Nanobody design against a type I restriction enzyme R protein N-terminal domain-containing protein from Saprospirales

Target sequence: MEINIDLLRYKDQLRVKRQADKRLIFDRIRKKWLVLQPEEMVRQLILEYLLQERGYNSNRISMERGLKVNTLDRRFDLLVYDKEVKPYLLIECKAPQVKISQAVFEQVSWYNSSLQVPYLMVTNGRENYCCWMDYEAKSYRFLDAVPDPG

Starting nanobody, numbered sequentially along the chain: QVQLQESGGGLVQPGGSLRLSCAASGDVSSISGMGWYRQAPGHQRELVAVKFRGGGAEYTESVKGRFTISRDNARKMVYLQMNSLKPEDTAVYYCNAVTINPRATRGRFSDYWGQGTQVTVSS

Computed backbone of the complex, before any changes:
């Protein structure tokens, strides 16, 4: 089940500048300028959507968080925490030309198996999928909306 | 249910090679990833390699460049080619499969394990 989000409505909220031959985008969570690439654009748009439309708190969002998963060093695009500072929503971002497939979602689920984050999302800026993971029942369900803040 | 059967373990000298095989049977259409873990005595089971249905693979750092995971979808097999073996590779190697069983908007997920096959690297 796909979630329909008009992420481009947040484009004017992004801070973009030119430096020499490169375009840079500001990440307000990490407070630094990054080279503007298609995947980074998707990450920053989904961040603004969460903050402005869905009421998420910026103090509970980590960008490109590095974690160990089964001895692998794995970086996740966004990791959102709930009120109790527990992992709540994990988001993986792809460049717009990358098709969101069942296999992509399965990889994200596999990485999350040791982290046990209850909500998973995969987006390429045009296609959006979000899933609730029930670890007690060992089951999952695709959602028709991004969850409310925990 | 998914059943996994490993083979190919044994005794080999340092610098040698082995190829582990894992056959999957049962409800194999739901397998999203297959891989290998290993456990030395007194240590926790650790990931060695995983191969996803979409073609991607991951390796633990200590085996990169020496081990290769591959998958034969027609035979429902996954293989671990182990080259340049070292004494620290000595362990029981376990095949693992993770299932995600999507049905419309919901499904189940589980992981399954084989019995293990011993790999011993000793001079």
């Amino acid at each position: 089940m796909e979630i329909n989000i008009d992420l481009l409505r947040y484009k004017d909220q992004l801070r973009v500048k030119r430096q020499a031959d490169k375009r840079l985008i500001f990440d307000r969570i990490r407070k630094k300028w990054l080279v503007l690439q298609p995947e980074e654009m998707v990450r920053q748009l989904i961040l603004e959507y969460l903050l402005q439309e869905r009421g998420y708190n910026s103090n509970r969002i980590s960008m490109e968080r590095g974690l160990k998963v089964n001895t692998l060093d794995r970086r996740f695009d966004l990791l959102v925490y709930d009120k109790e500072v527990k992992p709540y929503l994990l988001i993986e971002c792809k460049a717009p030309q990358v098709k969101i497939s069942q296999a992509v979602f399965e990889q994200v689920s596999w990485y999350n198996s040791s982290l046990q984050v209850p909500y998973l999302m995969v987006t390429n800026g045009r296609e959006n999928y979000c899933c609730w993971m029930d670890y007690e029942a060992k089951s999952y369900r695709f959602l028709d909306a991004v969850p409310d803040p925990g | 249910q998914v059943q996994l059967q490993e083979s190919g373990g044994g005794l080999v000298q340092p610098g040698g090679s082995l190829r582990l095989s894992c056959a999957a049977s049962g409800d194999v259409s739901s397998i999203s990833g297959m891989g290998w873990y290993r456990q030395a005595p007194g240590h926790q089971r650790e990931l060695v390699a995983v191969k996803f249905r979409g073609g991607g693979a991951e390796y633990t750092e200590s085996v990169k460049g020496r081990f290769t995971i591959s998958r034969d979808n027609a035979r429902k097999m996954v293989y671990l080619q182990m080259n340049s073996l070292k004494p620290e590779d000595t362990a029981v190697y376990y095949c693992n499969a993770v299932t995600i069983n999507p049905r419309a908007t919901r499904g189940r997920f589980s992981d399954y394990w084989g019995q293990g096959t011993q790999v011993t690297v000793s001079s």

All structures and binding outcomes here are computed predictions, and none comes from a laboratory measurement.

1. Binder Val98 packs against target Trp110, and Gly107, also in CDR3, forms a backbone hydrogen bond with target Tyr140. What follows from p.Val98Ile with p.Gly107Asp? Predicted binding is reduced, and the starting design remains the baseline. No reliable binding arrangement emerges. A side chain at 107 may disturb the backbone pairing, though the bulkier isoleucine could also be responsible.

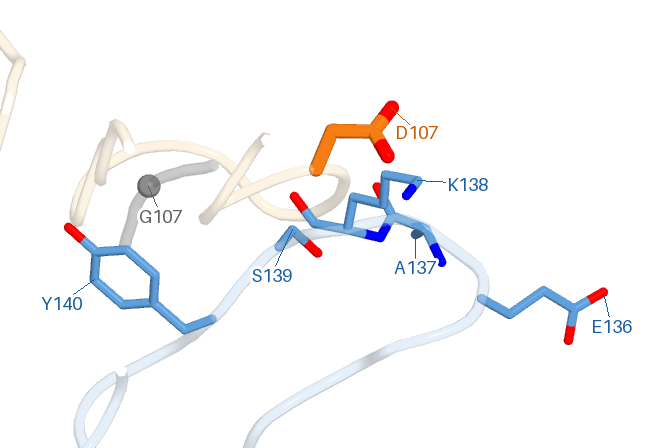
The change p.Gly107Asp is overlaid on the earlier pose beside target Glu136 to Tyr140, with the old side chain gray, the new one orange and target residues blue. Here and below, any dashes link polar atoms that lie close in one sampled model; the text goes by what most predictions agree on, which may be fewer bonds.

2. In CDR3, Phe109 lies against target Met133, Tyr135, Lys138 and Ser139 and hydrogen-bonds to the Lys138 backbone. How does p.Phe109Ile fare? It is a better predicted binder and becomes the baseline. Isoleucine keeps the backbone bond and packs against Tyr140 instead. Its branched shape suits extended strands, which may help in this setting.

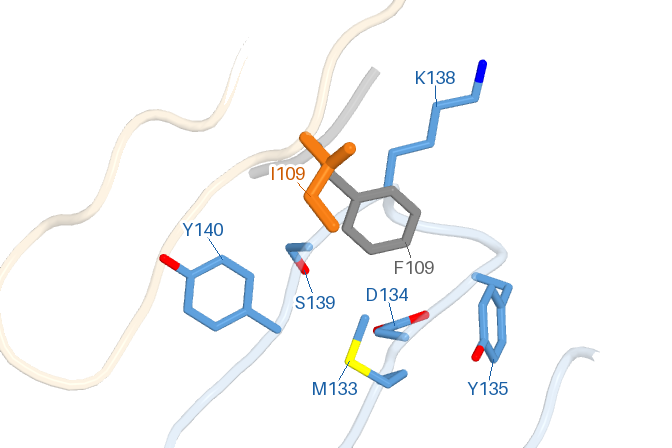
Binder p.Phe109Ile is shown with target Met133, Tyr135, Lys138 and Tyr140.

3. Gly54 in CDR2 only grazes target Ala103, while Ile109 contacts target Lys138 and Tyr140. What do p.Gly54Leu and p.Ile109Arg do together? The variant underperforms badly in silico and is dropped. It cannot be placed on the target with confidence. Arginine may be unwelcome on a partly hydrophobic patch near Lys138, but the leucine's effect cannot be separated out.

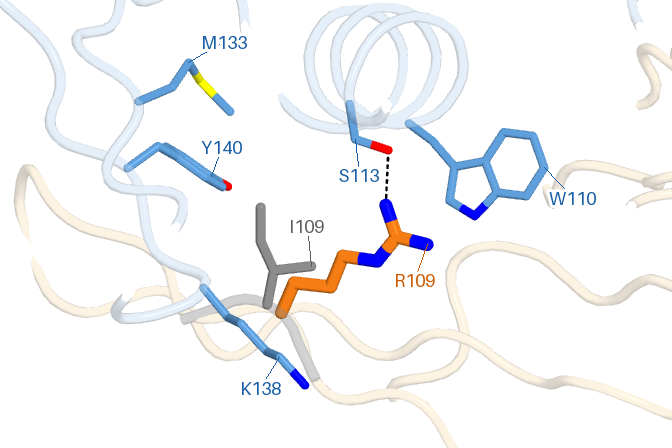
Binder p.Ile109Arg is shown with target Met133, Lys138 and Tyr140.

4. The CDR2 residue Phe52 rests on Gln107 and Trp110 of a target helix. What is the effect of p.Phe52Val? Predicted binding is sharply reduced, so phenylalanine stays. The model finds no dependable pose. Valine is also hydrophobic, but it probably lacks the reach and broad face needed to cover these helix residues.

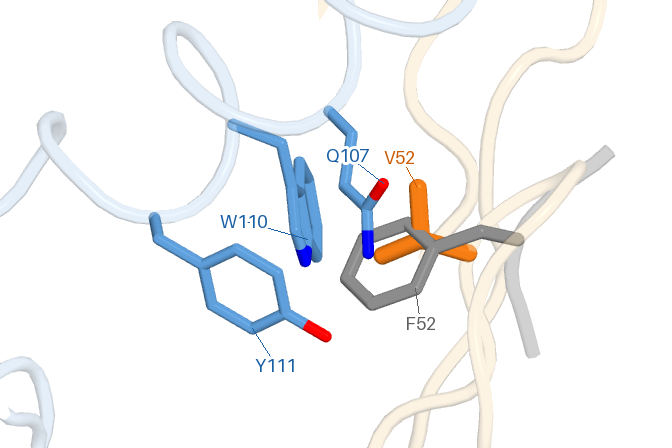
Binder p.Phe52Val is shown with target Gln107, Trp110 and Tyr111.

5. Within CDR3, Ile100 packs against target Glu106 and Tyr140, and Arg108 now just brushes target Lys138, Ser139 and Tyr140. How do p.Ile100Phe and p.Arg108Thr compare with the baseline? Predicted binding is improved, and both are kept. Phe100 additionally reaches target Phe105 and Phe142, while Thr108 stays peripheral. Binder Asn101 and Pro102 gain backbone hydrogen bonds to target Tyr140 and Gln102, respectively, and Pro102 meets target Ala103. Filling the aromatic patch between helix and strand is a plausible explanation, although losing a positive charge near Lys138 could also contribute.

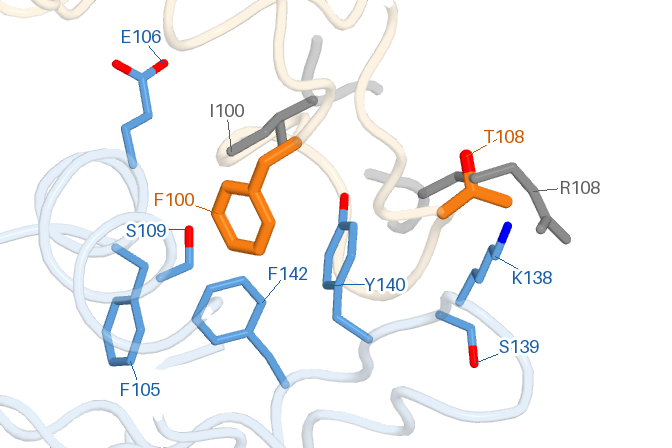
Binder p.Ile100Phe and p.Arg108Thr are shown with target Phe105, Glu106, Lys138, Tyr140 and Phe142.

6. Thr105 in CDR3 touches target Met1 and pairs through its backbone with target Phe142. Does p.Thr105Tyr matter? Predicted binding is essentially unchanged, and the baseline keeps threonine. Tyrosine preserves both contacts and adds one with target Gln102. This position probably contributes mainly through its backbone, so extra side-chain surface brings little.

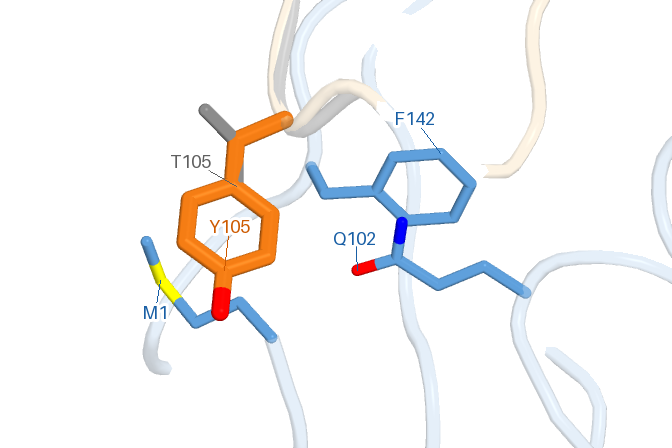
Binder p.Thr105Tyr is shown with target Met1, Gln102 and Phe142.

7. Binder Pro102 makes a backbone hydrogen bond to target Gln102 and sits against Ala103 and Glu106, while binder Gly107 pairs with target Tyr140. What happens with p.Pro102Ala and p.Gly107Met? The result is a much poorer predicted binder and is discarded. The nanobody adopts a different pose, with Ala102 on target Leu8 and Met107 against Leu8, Met41, Leu45, Pro96 and Gly125. Losing either proline's rigidity or glycine's compactness could undo the original CDR3 fit, and the new hydrophobic contacts apparently do not compensate.

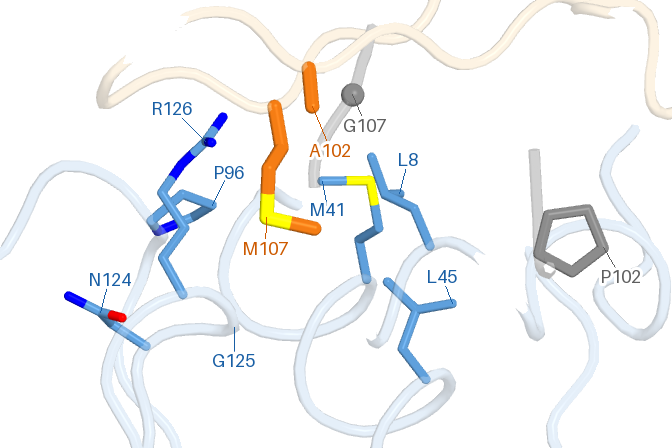
Binder p.Pro102Ala and p.Gly107Met are shown near target Leu8, Met41, Leu45 and Pro96, with the earlier binder overlaid on the variant's pose.

8. Glu58 in CDR2 packs against target Leu72 and Tyr111 and hydrogen-bonds to the latter, and binder Gly107 still pairs with target Tyr140. Where do p.Glu58Leu and p.Gly107Ala lead? Predicted binding is greatly reduced, and neither is retained. No convincing complex is modelled. Leucine cannot make glutamate's hydrogen bond, and even a methyl group may crowd position 107. Every Gly107 replacement so far has fared poorly, but each came with a second change.

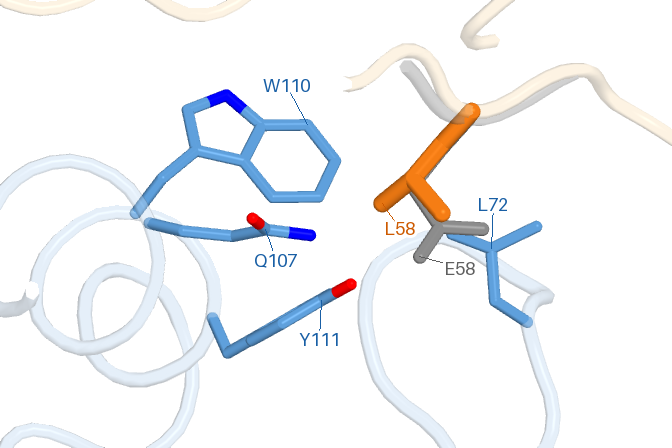
Binder p.Glu58Leu is overlaid on the earlier pose beside target Leu72, Trp110 and Tyr111.

9. Binder Ser110, in CDR3, has no consistent contact with the target. What does p.Ser110Gln bring? It performs about as well as the baseline in silico and is not adopted. Glutamine only skims target Lys138, suggesting that this position is too peripheral for a longer polar side chain to matter.

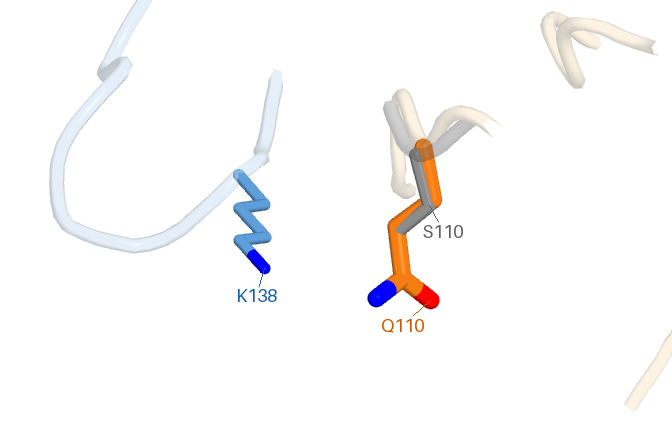
Binder p.Ser110Gln is shown with target Lys138.

10. Ser32 in CDR1 lies against target Glu106, and binder Phe100 contacts target Phe105, Glu106, Tyr140 and Phe142. How does the design respond to p.Ser32Asp with p.Phe100Tyr? It becomes a far poorer predicted binder, so the baseline stands. Its position on the target is uncertain. Aspartate would put a negative charge beside Glu106, and tyrosine would push a hydroxyl into a largely hydrophobic site. Either could explain the loss.

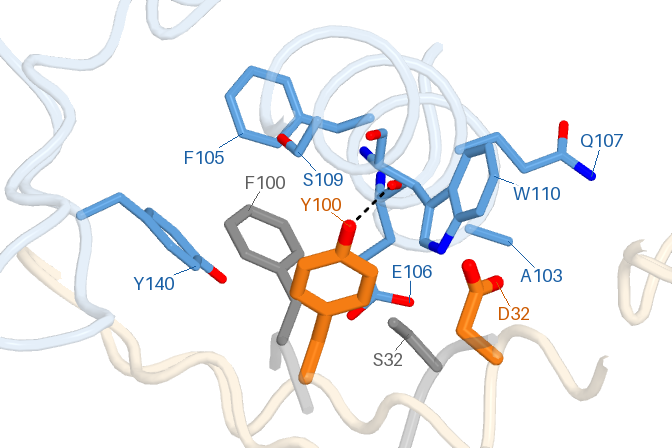
Binder p.Ser32Asp and p.Phe100Tyr are shown with target Phe105, Glu106 and Tyr140.

11. Binder Gly54 now grazes target Glu106, and Arg106 in CDR3 packs against the similarly charged target Arg141. What comes of p.Gly54Glu plus p.Arg106Ser? Predicted binding stays about level, and the pair is set aside. Glu54 remains marginal, while Ser106 still contacts Arg141 without the repulsion. Both positions may be tolerant, or a gain at one may offset a loss at the other.

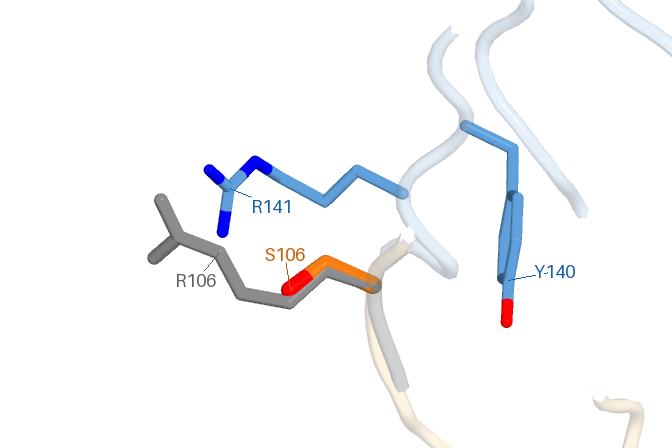
Binder p.Arg106Ser is shown with target Tyr140 and Arg141.

12. In the current baseline, binder Ile109 touches target Met133 and Tyr140 and bonds to the Lys138 backbone. What about p.Ile109Tyr? Predicted binding is roughly unchanged, and isoleucine stays. Tyrosine keeps the backbone bond and packs against Met133, Lys138 and Ser139. Binder Ser32 gains a hydrogen bond to target Glu106, and Phe100 trades target Phe142 for Ser109, while binder Asn101 and Pro102 lose their backbone bonds. These shifts may cancel, and position 109 appears to accept either a branched or an aromatic side chain.

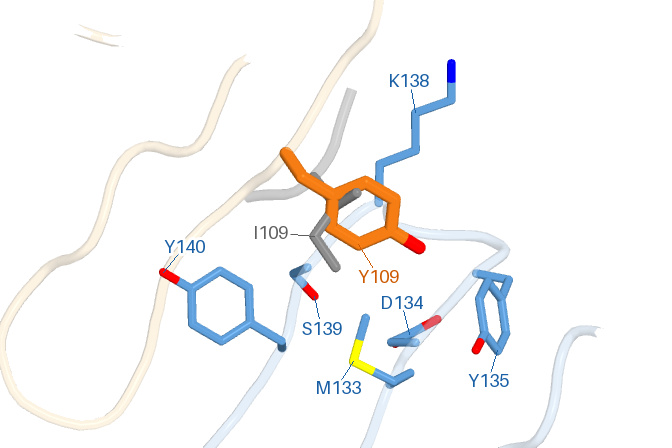
Binder p.Ile109Tyr is shown with target Met133, Lys138, Ser139 and Tyr140.

13. Gly33 in CDR1 makes no lasting contact with the target. How does p.Gly33Ile perform? It outperforms the baseline in silico and is carried forward. Ile33 packs against target Trp110, probably filling space beside a ring already contacted by binder Leu47, Val50 and Phe52. Binder Phe52 also reaches target Tyr111, and Ser32 hydrogen-bonds to target Glu106. As in round 12, Phe100 swaps target Phe142 for Ser109, and the backbone bonds of binder Asn101 and Pro102 disappear, which points to the new packing as the likely benefit.

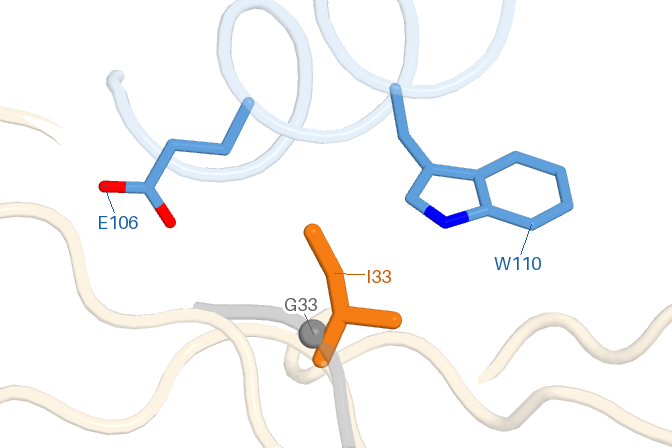
Binder p.Gly33Ile is shown with target Glu106 and Trp110.

14. Binder Phe100 now sits against target Phe105, Glu106, Ser109 and Tyr140. What does p.Phe100Gly do? Predicted binding is severely reduced, and the change is rejected. Glycine hardly reaches Tyr140, and binder Ser32 loses its hydrogen bond to Glu106, although Asn101 regains its backbone bond to Tyr140. Removing the ring probably leaves a gap between the target's helix and strand and loosens CDR3.

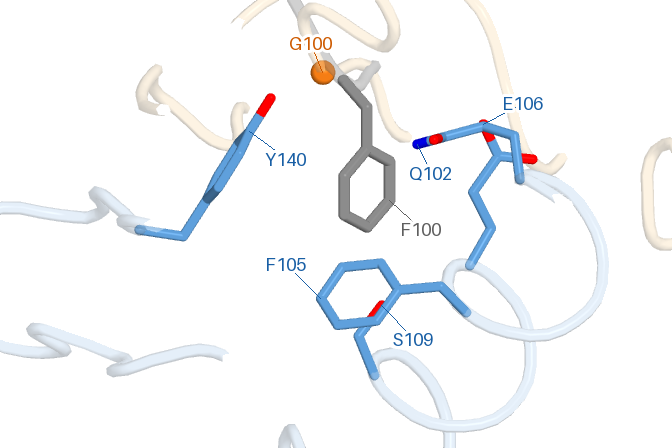
Binder p.Phe100Gly is shown with target Phe105, Glu106, Ser109 and Tyr140.

15. Asn101 in CDR3 makes only slight contact with target Tyr140, while binder Ile109 packs against that residue and bonds to the target Lys138 backbone. What results from p.Asn101Arg with p.Ile109Phe? The variant is a better predicted binder and becomes the baseline. Arg101 still only brushes Tyr140, and Phe109 recovers its original contacts with Met133, Tyr135, Lys138 and Ser139 while keeping the backbone bond. Because isoleucine beat phenylalanine in round 2, either the arginine helps or the preference at 109 depends on the surrounding changes. The contacts do not settle which.

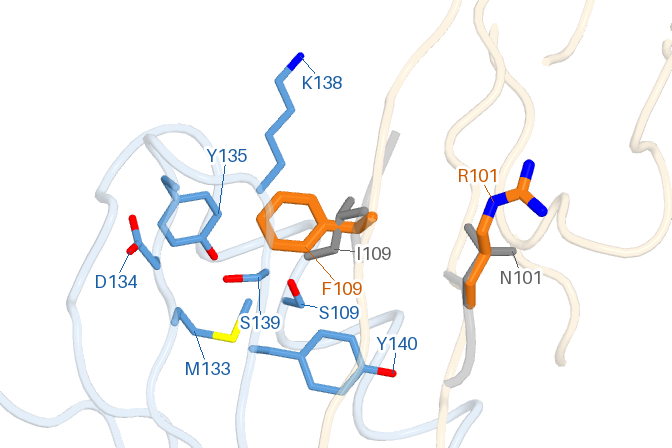
Binder p.Asn101Arg and p.Ile109Phe are shown with target Met133, Tyr135, Lys138, Ser139 and Tyr140.

The round 15 design is the best overall, with a confidently modelled interface and far better predicted binding than the start. It carries p.Gly33Ile, p.Ile100Phe, p.Asn101Arg and p.Arg108Thr, with position 109 back to phenylalanine.

Final sequence: QVQLQESGGGLVQPGGSLRLSCAASGDVSSISIMGWYRQAPGHQRELVAVKFRGGGAEYTESVKGRFTISRDNARKMVYLQMNSLKPEDTAVYYCNAVTFRPRATRGTFSDYWGQGTQVTVSS

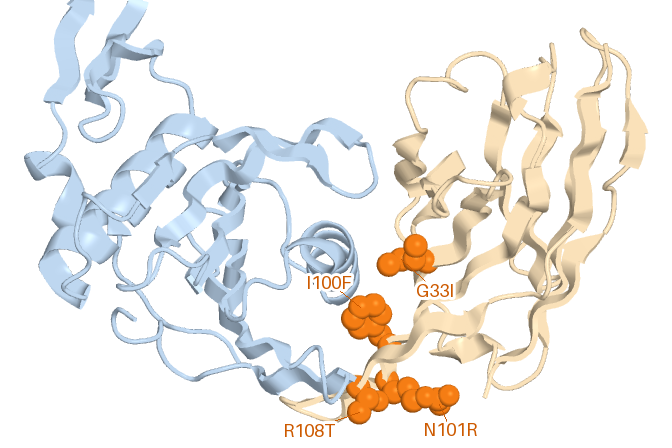
The final complex is shown with the target pale blue, the binder pale orange and side chains that differ from the start as orange spheres.

The predictions favor a binder that covers the target helix around Trp110 with hydrophobic side chains: Leu47, Val50, Ile33 and an aromatic Phe52. They also favor a large hydrophobic residue at binder position 100, with phenylalanine bridging target Phe105 and Tyr140. Polar contacts border this core, as binder Ser32 and Arg53 engage target Glu106, Glu58 bonds to target Tyr111, and Thr60 bonds to target Thr71.

Along the target strand, the favored designs pair the backbones of binder residues 105, 107 and 109 with target Phe142, Tyr140 and Lys138. Glycine is the safest choice at 107, position 109 accepts isoleucine or an aromatic ring, and binder positions 105 and 110 show some latitude.

The clearest thing to avoid is shrinking binder Phe52 or Phe100. Evidence from paired changes also cautions against replacing Gly107, Pro102 or Glu58, and against aspartate at 32, tyrosine at 100 or arginine at 109.